# Side-chain substitutions in a nanobody facing a methionine-rich helical surface of an SCP2 domain-containing protein

The site considered here poses a mixed chemical problem. Its helices present flexible, greasy methionine side chains beside a phenylalanine, while asparagines and an aspartate at its margins need polar partners. A binder must cover the nonpolar part closely without neglecting the polar rim. The target is an SCP2 domain-containing protein from Actinomycetota, and the binder is a nanobody. Every structure and every binding effect described here is computed; none has been measured.

Target sequence: MSKWLSQEWLDETRKMAEGQPDRPGASARMQYVVTGAPDGDIEYYWVLENGKILESQLGRLDDAEVTLTTGYDDAMKIQKGELDANAAFMQGKVKVTGNMAKVMSLLPITNSPEYKQLQAEISAITEF

Starting nanobody sequence: QVQLAESGGGLVQAGGSLRLSCAASGRTDINFLGGWFRQAPGKERDFVAGINVATGITYYADSVKGRFTITRDNYKNTLYLQMDSLKPEDTAVYYCKGIFFDRDRDDIIDVWGQGTLVTVSS

Structure prediction before any mutation:
Amino acid sequence: MSKWLSQEWLDETRKMAEGQPDRPGASARMQYVVTGAPDGDIEYYWVLENGKILESQLGRLDDAEVTLTTGYDDAMKIQKGELDANAAFMQGKVKVTGNMAKVMSLLPITNSPEYKQLQAEISAITEF
Amino acid sequence: QVQLAESGGGLVQAGGSLRLSCAASGRTDINFLGGWFRQAPGKERDFVAGINVATGITYYADSVKGRFTITRDNYKNTLYLQMDSLKPEDTAVYYCKGIFFDRDRDDIIDVWGQGTLVTVSS
């Protein structure tokens, strides 16, 4: 069990994601911002290359191509599988800035069976 | 610019059915997500149902699961909301929403319809 949004959690989830299929063209420098967490906003980033997470770190990525901003409670519901990420985006609960072509290329991945399985596995090892 | 027009609202008895339509006109930009929202008097606009246009995967608010069905006609660029087993609590103005990618601006645009009233009498 890893505390949600800790560096240990980010490291473990990156390792768990190594089994995901190669996804040519699914490459982006992704900034995540979780607002309103108990101890203040949490910032972390992923560096994706062809569907694989090369880096997963707390902090800011200077050359982020895409930034996703989500409130703490909504982000928790998404992580638990209680709120679908696309439905959250439709409702304005996820704010997206940056390279929209890259955002659009990544959206179908969140509906794949492999991704849904991974998300369930991550939720099972997460301490909220 | 894309415009959305809802139709199919009206007065219906509790237990009845209605089918709402949302037709998109204007630009032919890529539509990624479509959905329905509703606003009862004195309340905030609430999510009802959504569909991912590319995958066809649907999402529903808990209050409408099993009663409402969202679909899309690929050729007509039209969203539908089939509403069955209607309750007085479903009375609201229903709005459709589309999320489109504007290739020229490299940006997402949110487009709302003007709404259609659904009244469910007991």

Residues are numbered sequentially along each chain, not by an antibody scheme. In the starting model, the binder's Phe32 and Leu33 (CDR1) and Ile99, Phe101 and Ile108 (CDR3) cover the target's Phe89, Met90, Met100 and Met104. Framework residues Phe37 and Phe47 lie over Met90 and Gln91. Tyr59 (CDR2) rests on Asp84, Asn86 and Ala87 and hydrogen-bonds to Asn111, which Ile57 also contacts. The side chain of Lys97 (CDR3) hydrogen-bonds to the backbone of Met90. Each round alters the working design, which is replaced only when a variant is predicted to be better.

## Round 1: phenylalanine 32 to proline, lysine 97 to asparagine, phenylalanine 101 to tryptophan

In the binder, Phe32 lies against the target's Met104, Phe101 against Met100 and Met104, and Lys97 holds the backbone of Met90. The three substitutions together are expected to reduce affinity greatly, and the working design is unchanged. The variant has no reliable modelled pose, so its new contacts cannot be read. One possible factor is that asparagine is shorter than lysine and uncharged, and may not keep the bond to Met90; the round does not separate the three effects.

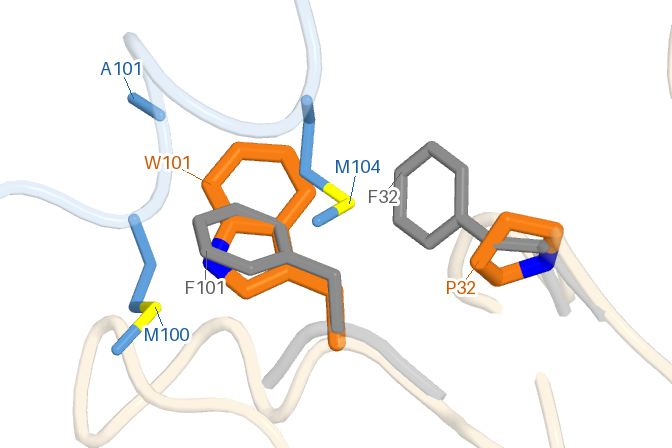
Phenylalanine 32 to proline and phenylalanine 101 to tryptophan, laid onto the earlier pose near target Met100, Ala101 and Met104 (old side chains gray, new ones orange, target residues blue). Dashes in these pictures mark polar contacts in a single prediction; only those that persist from model to model count as bonds in the text.

## Round 2: glycine 35 to leucine

Gly35, in CDR1, has no side chain and makes only slight contact with the target's Met90. This single substitution is computed to be highly unfavorable, so glycine stays. The model gives no dependable placement for the variant. Leucine probably brings too much bulk to a spot where the working design has almost none.

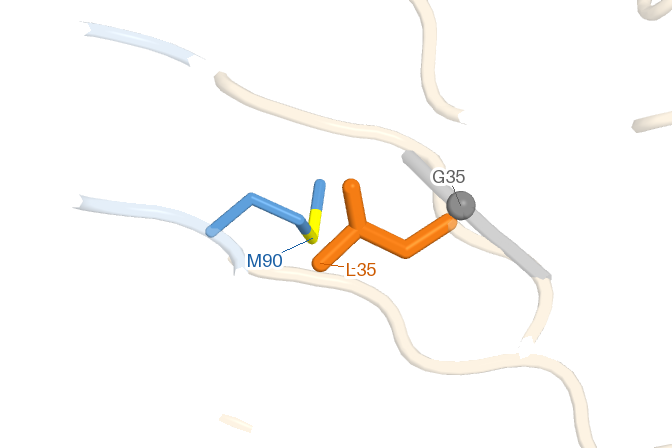
Glycine 35 to leucine, laid onto the earlier pose beside target Met90.

## Round 3: glycine 34 to phenylalanine, glycine 35 to leucine, aspartate 107 to isoleucine

The neighboring CDR1 glycines, 34 and 35, both graze the target's Met90, and Asp107 in CDR3 lightly meets Met100. The combination is expected to reduce affinity strongly, and none of it is carried forward. Again, the binding arrangement is too uncertain to list contacts. Leucine 35 is already predicted to be harmful alone, plausibly through its size; what the other two contribute remains unknown.

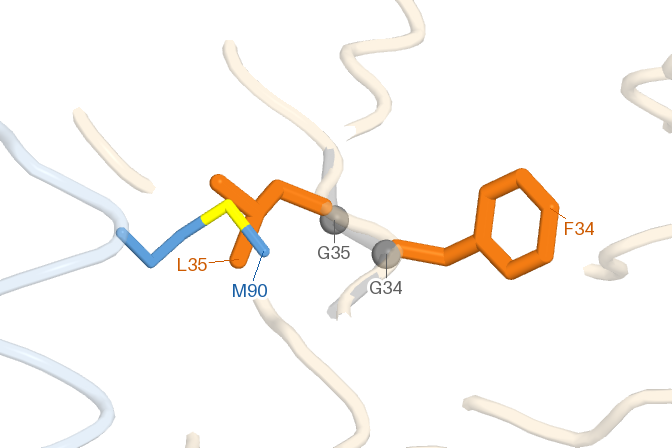
Glycine 34 to phenylalanine and glycine 35 to leucine, laid onto the earlier pose beside target Met90.

## Round 4: glycine 34 to proline, threonine 55 to tyrosine, phenylalanine 101 to methionine

Gly34 sits at the edge of Met90, Thr55 (CDR2) makes slight contact with the target's Asn111, and Phe101 covers Met100 and Met104. Together these substitutions are computed to be strongly unfavorable, and the working design stands. No trustworthy pose emerges. Proline restricts the backbone far more than glycine, which could disturb CDR1, but the loss cannot be assigned to one position.

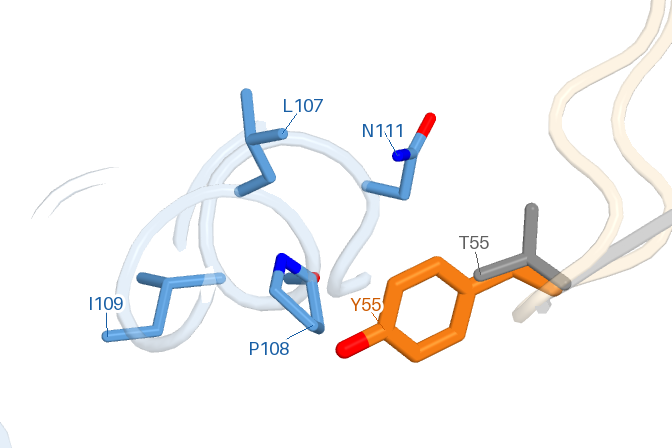
Threonine 55 to tyrosine, laid onto the earlier pose near target Leu107, Pro108, Ile109 and Asn111.

## Round 5: phenylalanine 101 to asparagine, aspartate 106 to serine, isoleucine 108 to leucine

All three positions are in CDR3. Phe101 rests on the target's Met100 and Met104, Ile108 on Phe89 and Met100, and Asp106 skims Asn99, Met100 and Ala101. A large drop in affinity is predicted, so all three original residues remain. The interface of the variant is not resolved with any assurance. Asparagine is small and polar, and probably a poor replacement for an aromatic ring between two methionines, though the other changes may also matter.

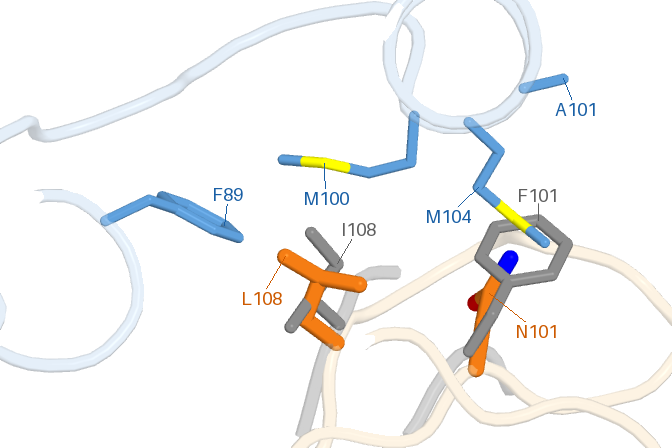
Phenylalanine 101 to asparagine and isoleucine 108 to leucine, near target Phe89, Met100, Ala101 and Met104.

## Round 6: asparagine 52 to serine, phenylalanine 101 to leucine, aspartate 106 to tyrosine

Asn52, in CDR2, lightly touches the target's Asn86 and Asn111. Phe101 and Asp106 hold the positions just described. The set is expected to reduce affinity, by a clear margin rather than an extreme one, and is not adopted. The modelled pose is too doubtful to interpret. Leucine keeps position 101 nonpolar but gives up the aromatic ring, which may be part of the cost.

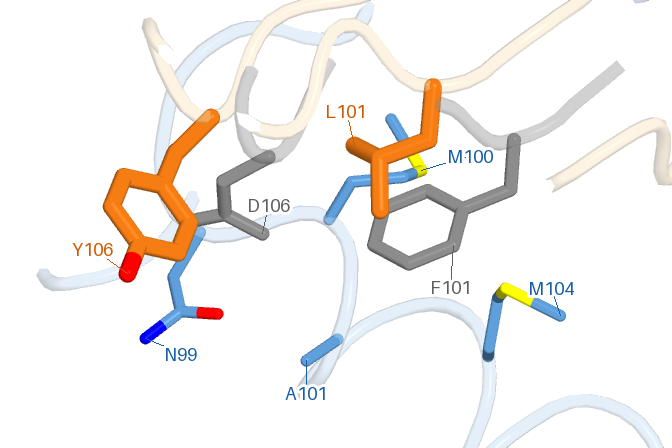
Phenylalanine 101 to leucine and aspartate 106 to tyrosine, near target Asn99, Met100, Ala101 and Met104.

## Round 7: glycine 35 to valine

Gly35, at the margin of the target's Met90, is again altered alone, this time to a side chain smaller than leucine. The substitution is computed to be unfavorable, and glycine is retained. The variant's contacts cannot be assigned. With leucine also failing alone, the simplest inference is that position 35 has little room for a branched nonpolar side chain.

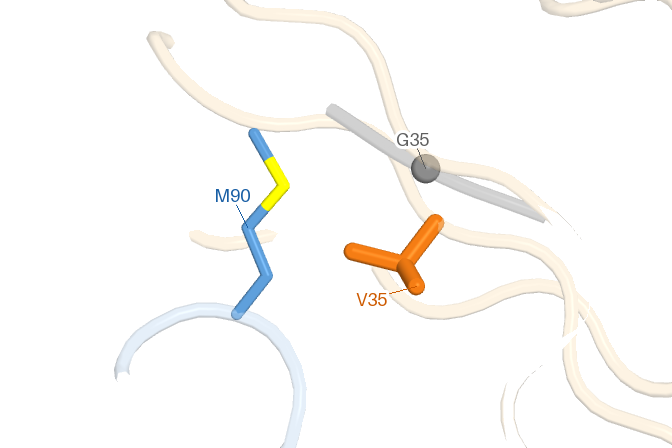
Glycine 35 to valine, beside target Met90.

## Round 8: leucine 33 to histidine

Leu33, in CDR1, lies against the target's Phe89 and Met90. Its replacement, tested alone, is expected to reduce affinity severely; leucine stays in the working design. No clear pose is available. Histidine is more polar than leucine, a likely handicap against this greasy pair.

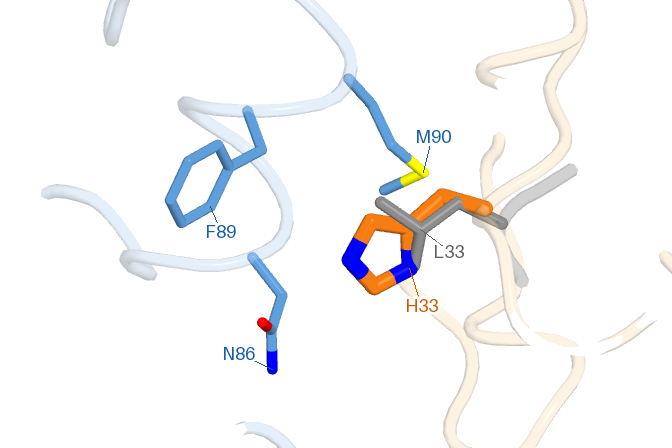
Leucine 33 to histidine, near target Asn86, Phe89 and Met90.

## Round 9: glycine 35 to tyrosine, isoleucine 57 to tyrosine, isoleucine 108 to valine

Gly35 borders Met90, Ile57 (CDR2) contacts the target's Asn111, and Ile108 covers Phe89 and Met100. The combination is computed to be very unfavorable, and nothing is carried forward. The model does not settle on a credible interface. Tyrosine 35 adds even more bulk than the valine and leucine tried there, so crowding is a reasonable suspicion, although the round does not isolate it.

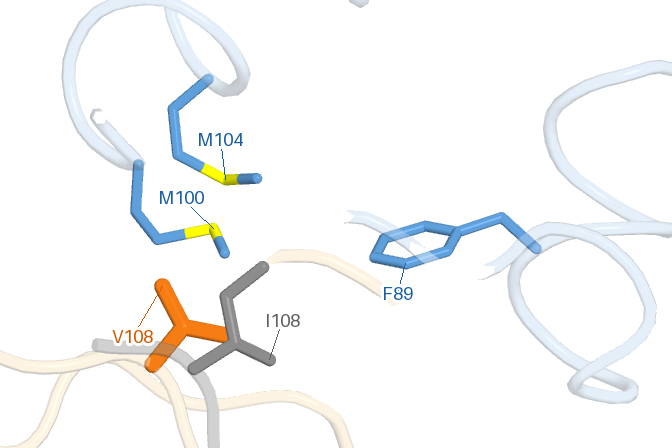
Isoleucine 108 to valine, laid onto the earlier pose near target Phe89, Met100 and Met104.

## Round 10: phenylalanine 32 to threonine, glycine 34 to asparagine, phenylalanine 101 to tyrosine

Phe32 rests on the target's Met104, Gly34 grazes Met90, and Phe101 lies over Met100 and Met104. This trio is expected to enhance affinity greatly, and all three substitutions enter the working design. Thr32 still meets Met104, and Asn34 still only grazes Met90. Tyr101 keeps both methionines and adds Ala101. Elsewhere, the unchanged Asn52 now hydrogen-bonds to Asn86, and Thr55 to Asn111. Tyrosine keeps the aromatic ring while adding a polar hydroxyl, which may suit this mixed surface, but the gain belongs to the trio as a whole.

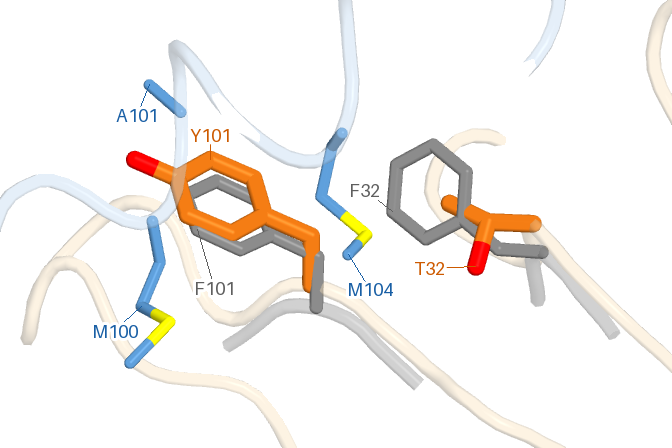
Phenylalanine 32 to threonine and phenylalanine 101 to tyrosine, near target Met100, Ala101 and Met104.

## Round 11: asparagine 34 to methionine, asparagine 52 to aspartate, isoleucine 108 to phenylalanine

In the new working design, Asn34 barely reaches the target's Met90, Asn52 hydrogen-bonds to Asn86, and Ile108 covers Phe89, Met100 and Met104. The three substitutions are computed to be favorable, and all are kept. Met34 still makes only slight contact with Met90. Asp52 hydrogen-bonds to Asn111 instead of Asn86, while Thr55 and Tyr59 lose their own bonds to Asn111 and Thr55 also leaves Pro108. Phe108 holds the earlier contacts and adds Val103. Its larger nonpolar surface plausibly helps offset the lost bonds, though no substitution is tested separately.

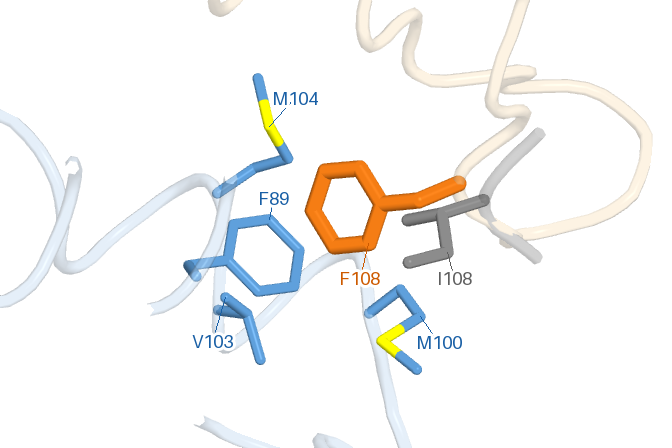
Isoleucine 108 to phenylalanine, near target Phe89, Met100, Val103 and Met104.

## Round 12: threonine 32 to isoleucine

Thr32 lies against the target's Met104. Changed alone, it is expected to enhance affinity, and isoleucine 32 joins the working design. Ile32 touches the same methionine, while the neighboring Leu33 gives up its contact with Phe89. The likely benefit is that isoleucine offers methionine a more nonpolar partner than threonine does.

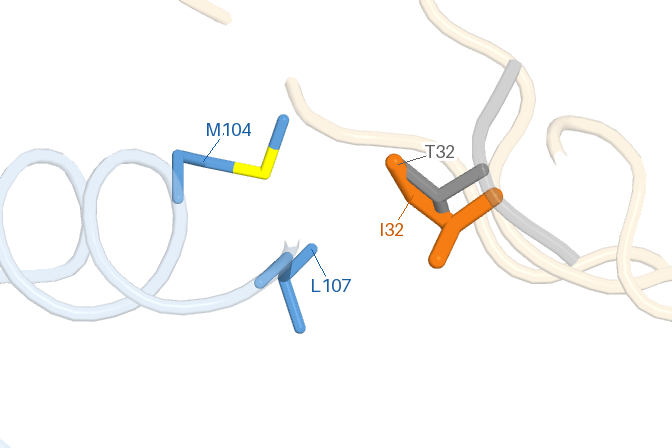
Threonine 32 to isoleucine, near target Met104 and Leu107.

## Round 13: isoleucine 32 to valine, glycine 50 to serine, lysine 97 to arginine

Ile32 covers the target's Met104, Gly50 (CDR2) lightly meets Met90, and the side chain of Lys97 hydrogen-bonds to the backbone of Met90. Together the substitutions are computed to be sharply unfavorable, and the working design is unchanged. The resulting pose is not dependable. Arginine preserves the positive charge but is bulkier than lysine, so charge alone may not be enough at position 97; the other two changes could be equally responsible.

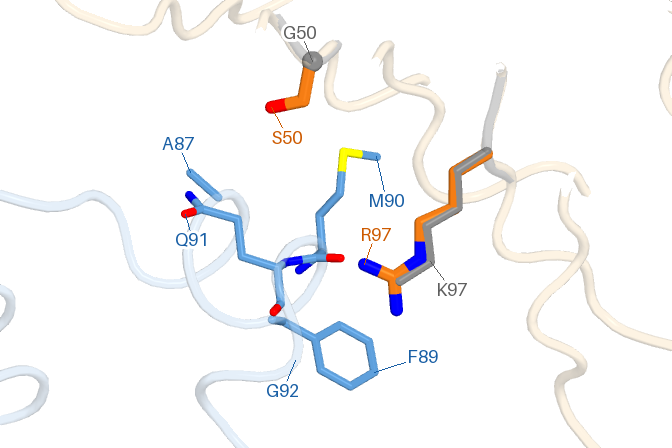
Glycine 50 to serine and lysine 97 to arginine, laid onto the earlier pose near target Ala87, Phe89, Met90, Gln91 and Gly92.

## Round 14: tyrosine 101 to isoleucine

Tyr101 lies over the target's Met100 and Met104. Altered alone, it is expected to cost a great deal of affinity, so tyrosine is retained. The pose here is readable: Ile101 still touches both methionines, and Leu33 regains Phe89. However, Asp106 loses its hydrogen bond to the backbone of Ala101, and Phe108 moves off Met104 while gaining Val96. Isoleucine lacks both ring and hydroxyl, which may explain part of the loss; the contacts alone do not account for its size.

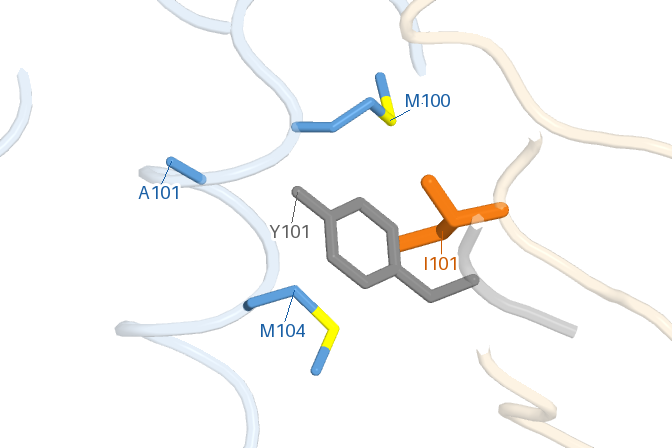
Tyrosine 101 to isoleucine, near target Met100, Ala101 and Met104.

## Round 15: leucine 33 to tyrosine, tyrosine 59 to glutamine, tyrosine 101 to lysine

Leu33 now rests on the target's Asn86 and Met90, Tyr59 on Asp84, Asn86 and Ala87, and Tyr101 on Met100 and Met104. The combined substitutions are computed to be extremely unfavorable, and none is kept. No interface can be described with assurance. A charged lysine facing two methionines is a probable liability, but the round cannot apportion the damage.

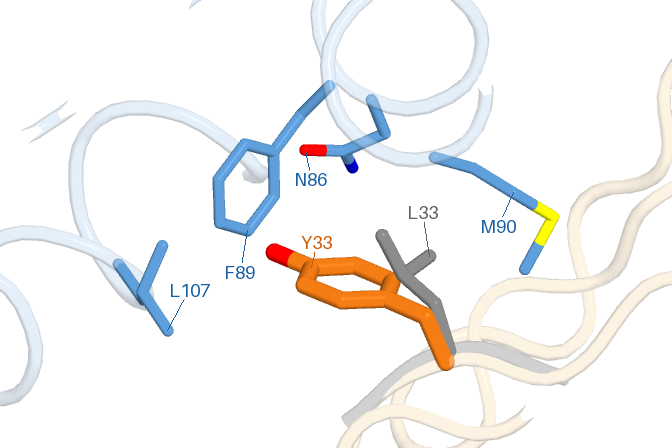
Leucine 33 to tyrosine, laid onto the earlier pose near target Asn86, Phe89, Met90 and Leu107.

## Round 16: tyrosine 101 to phenylalanine, aspartate 106 to asparagine, phenylalanine 108 to isoleucine

Tyr101 covers the target's Met100 and Met104. The side chain of Asp106 hydrogen-bonds to the backbones of Met100 and Ala101, and Phe108 spans Phe89, Met100, Val103 and Met104. The set is expected to reduce affinity, and the working design stands. Phe101 keeps both methionines and adds Ala101; Asn106 keeps its backbone bonds and gains one to Asn99. Ile108, however, loses Val103 and Met104. That smaller nonpolar coverage is the most visible deficit, although the missing tyrosine hydroxyl may also count.

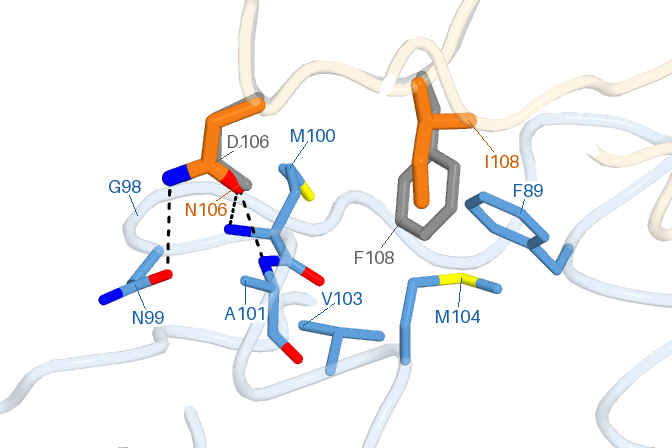
Tyrosine 101 to phenylalanine is not drawn; aspartate 106 to asparagine and phenylalanine 108 to isoleucine are shown near target Phe89, Gly98, Asn99, Met100, Ala101, Val103 and Met104.

## The final design

The best design overall is the one reached with isoleucine 32. Relative to the start it carries Ile32, Met34, Asp52, Tyr101 and Phe108, and its predicted affinity is far better.

Final nanobody sequence: QVQLAESGGGLVQAGGSLRLSCAASGRTDINILMGWFRQAPGKERDFVAGIDVATGITYYADSVKGRFTITRDNYKNTLYLQMDSLKPEDTAVYYCKGIFYDRDRDDFIDVWGQGTLVTVSS

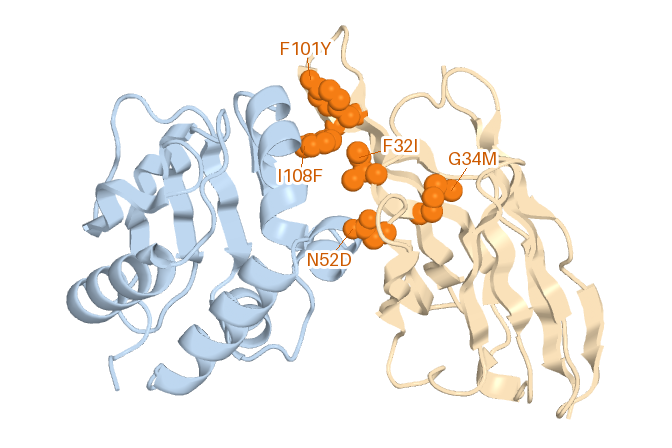
The whole modelled complex, with the target in pale blue, the nanobody in pale orange and the side chains that differ from the start as orange spheres.

## What this target wants from a binder

The predictions favor a nonpolar center with selected polar anchors. At binder position 101, an aromatic side chain over the target's Met100 and Met104 looks best, with tyrosine the preferred choice: isoleucine fails alone, while the other replacements fail only in company. Position 108 favors phenylalanine, which reaches Phe89, Met100, Val103 and Met104, though its benefit is never isolated. At position 32, isoleucine is predicted to beat threonine against Met104.

Leucine 33 is best left alone, since histidine is harmful there by itself. Glycine 35 should stay free of a side chain, as both valine and leucine are predicted to hurt unaided. Lysine 97, bonded to the Met90 backbone, and Tyr59, resting on Asp84, Asn86 and Ala87, also appear worth keeping, but their replacements were tested only in combinations. Asp106 is a plausible anchor to the backbones of Met100 and Ala101, and Asp52 a plausible partner for the rim asparagines; in the final model it bonds to Asn86.

What the predictions advise against is bulk at glycine 35 and the loss of tyrosine's ring and hydroxyl at position 101. More tentatively, they also disfavor polar or charged side chains facing the methionines.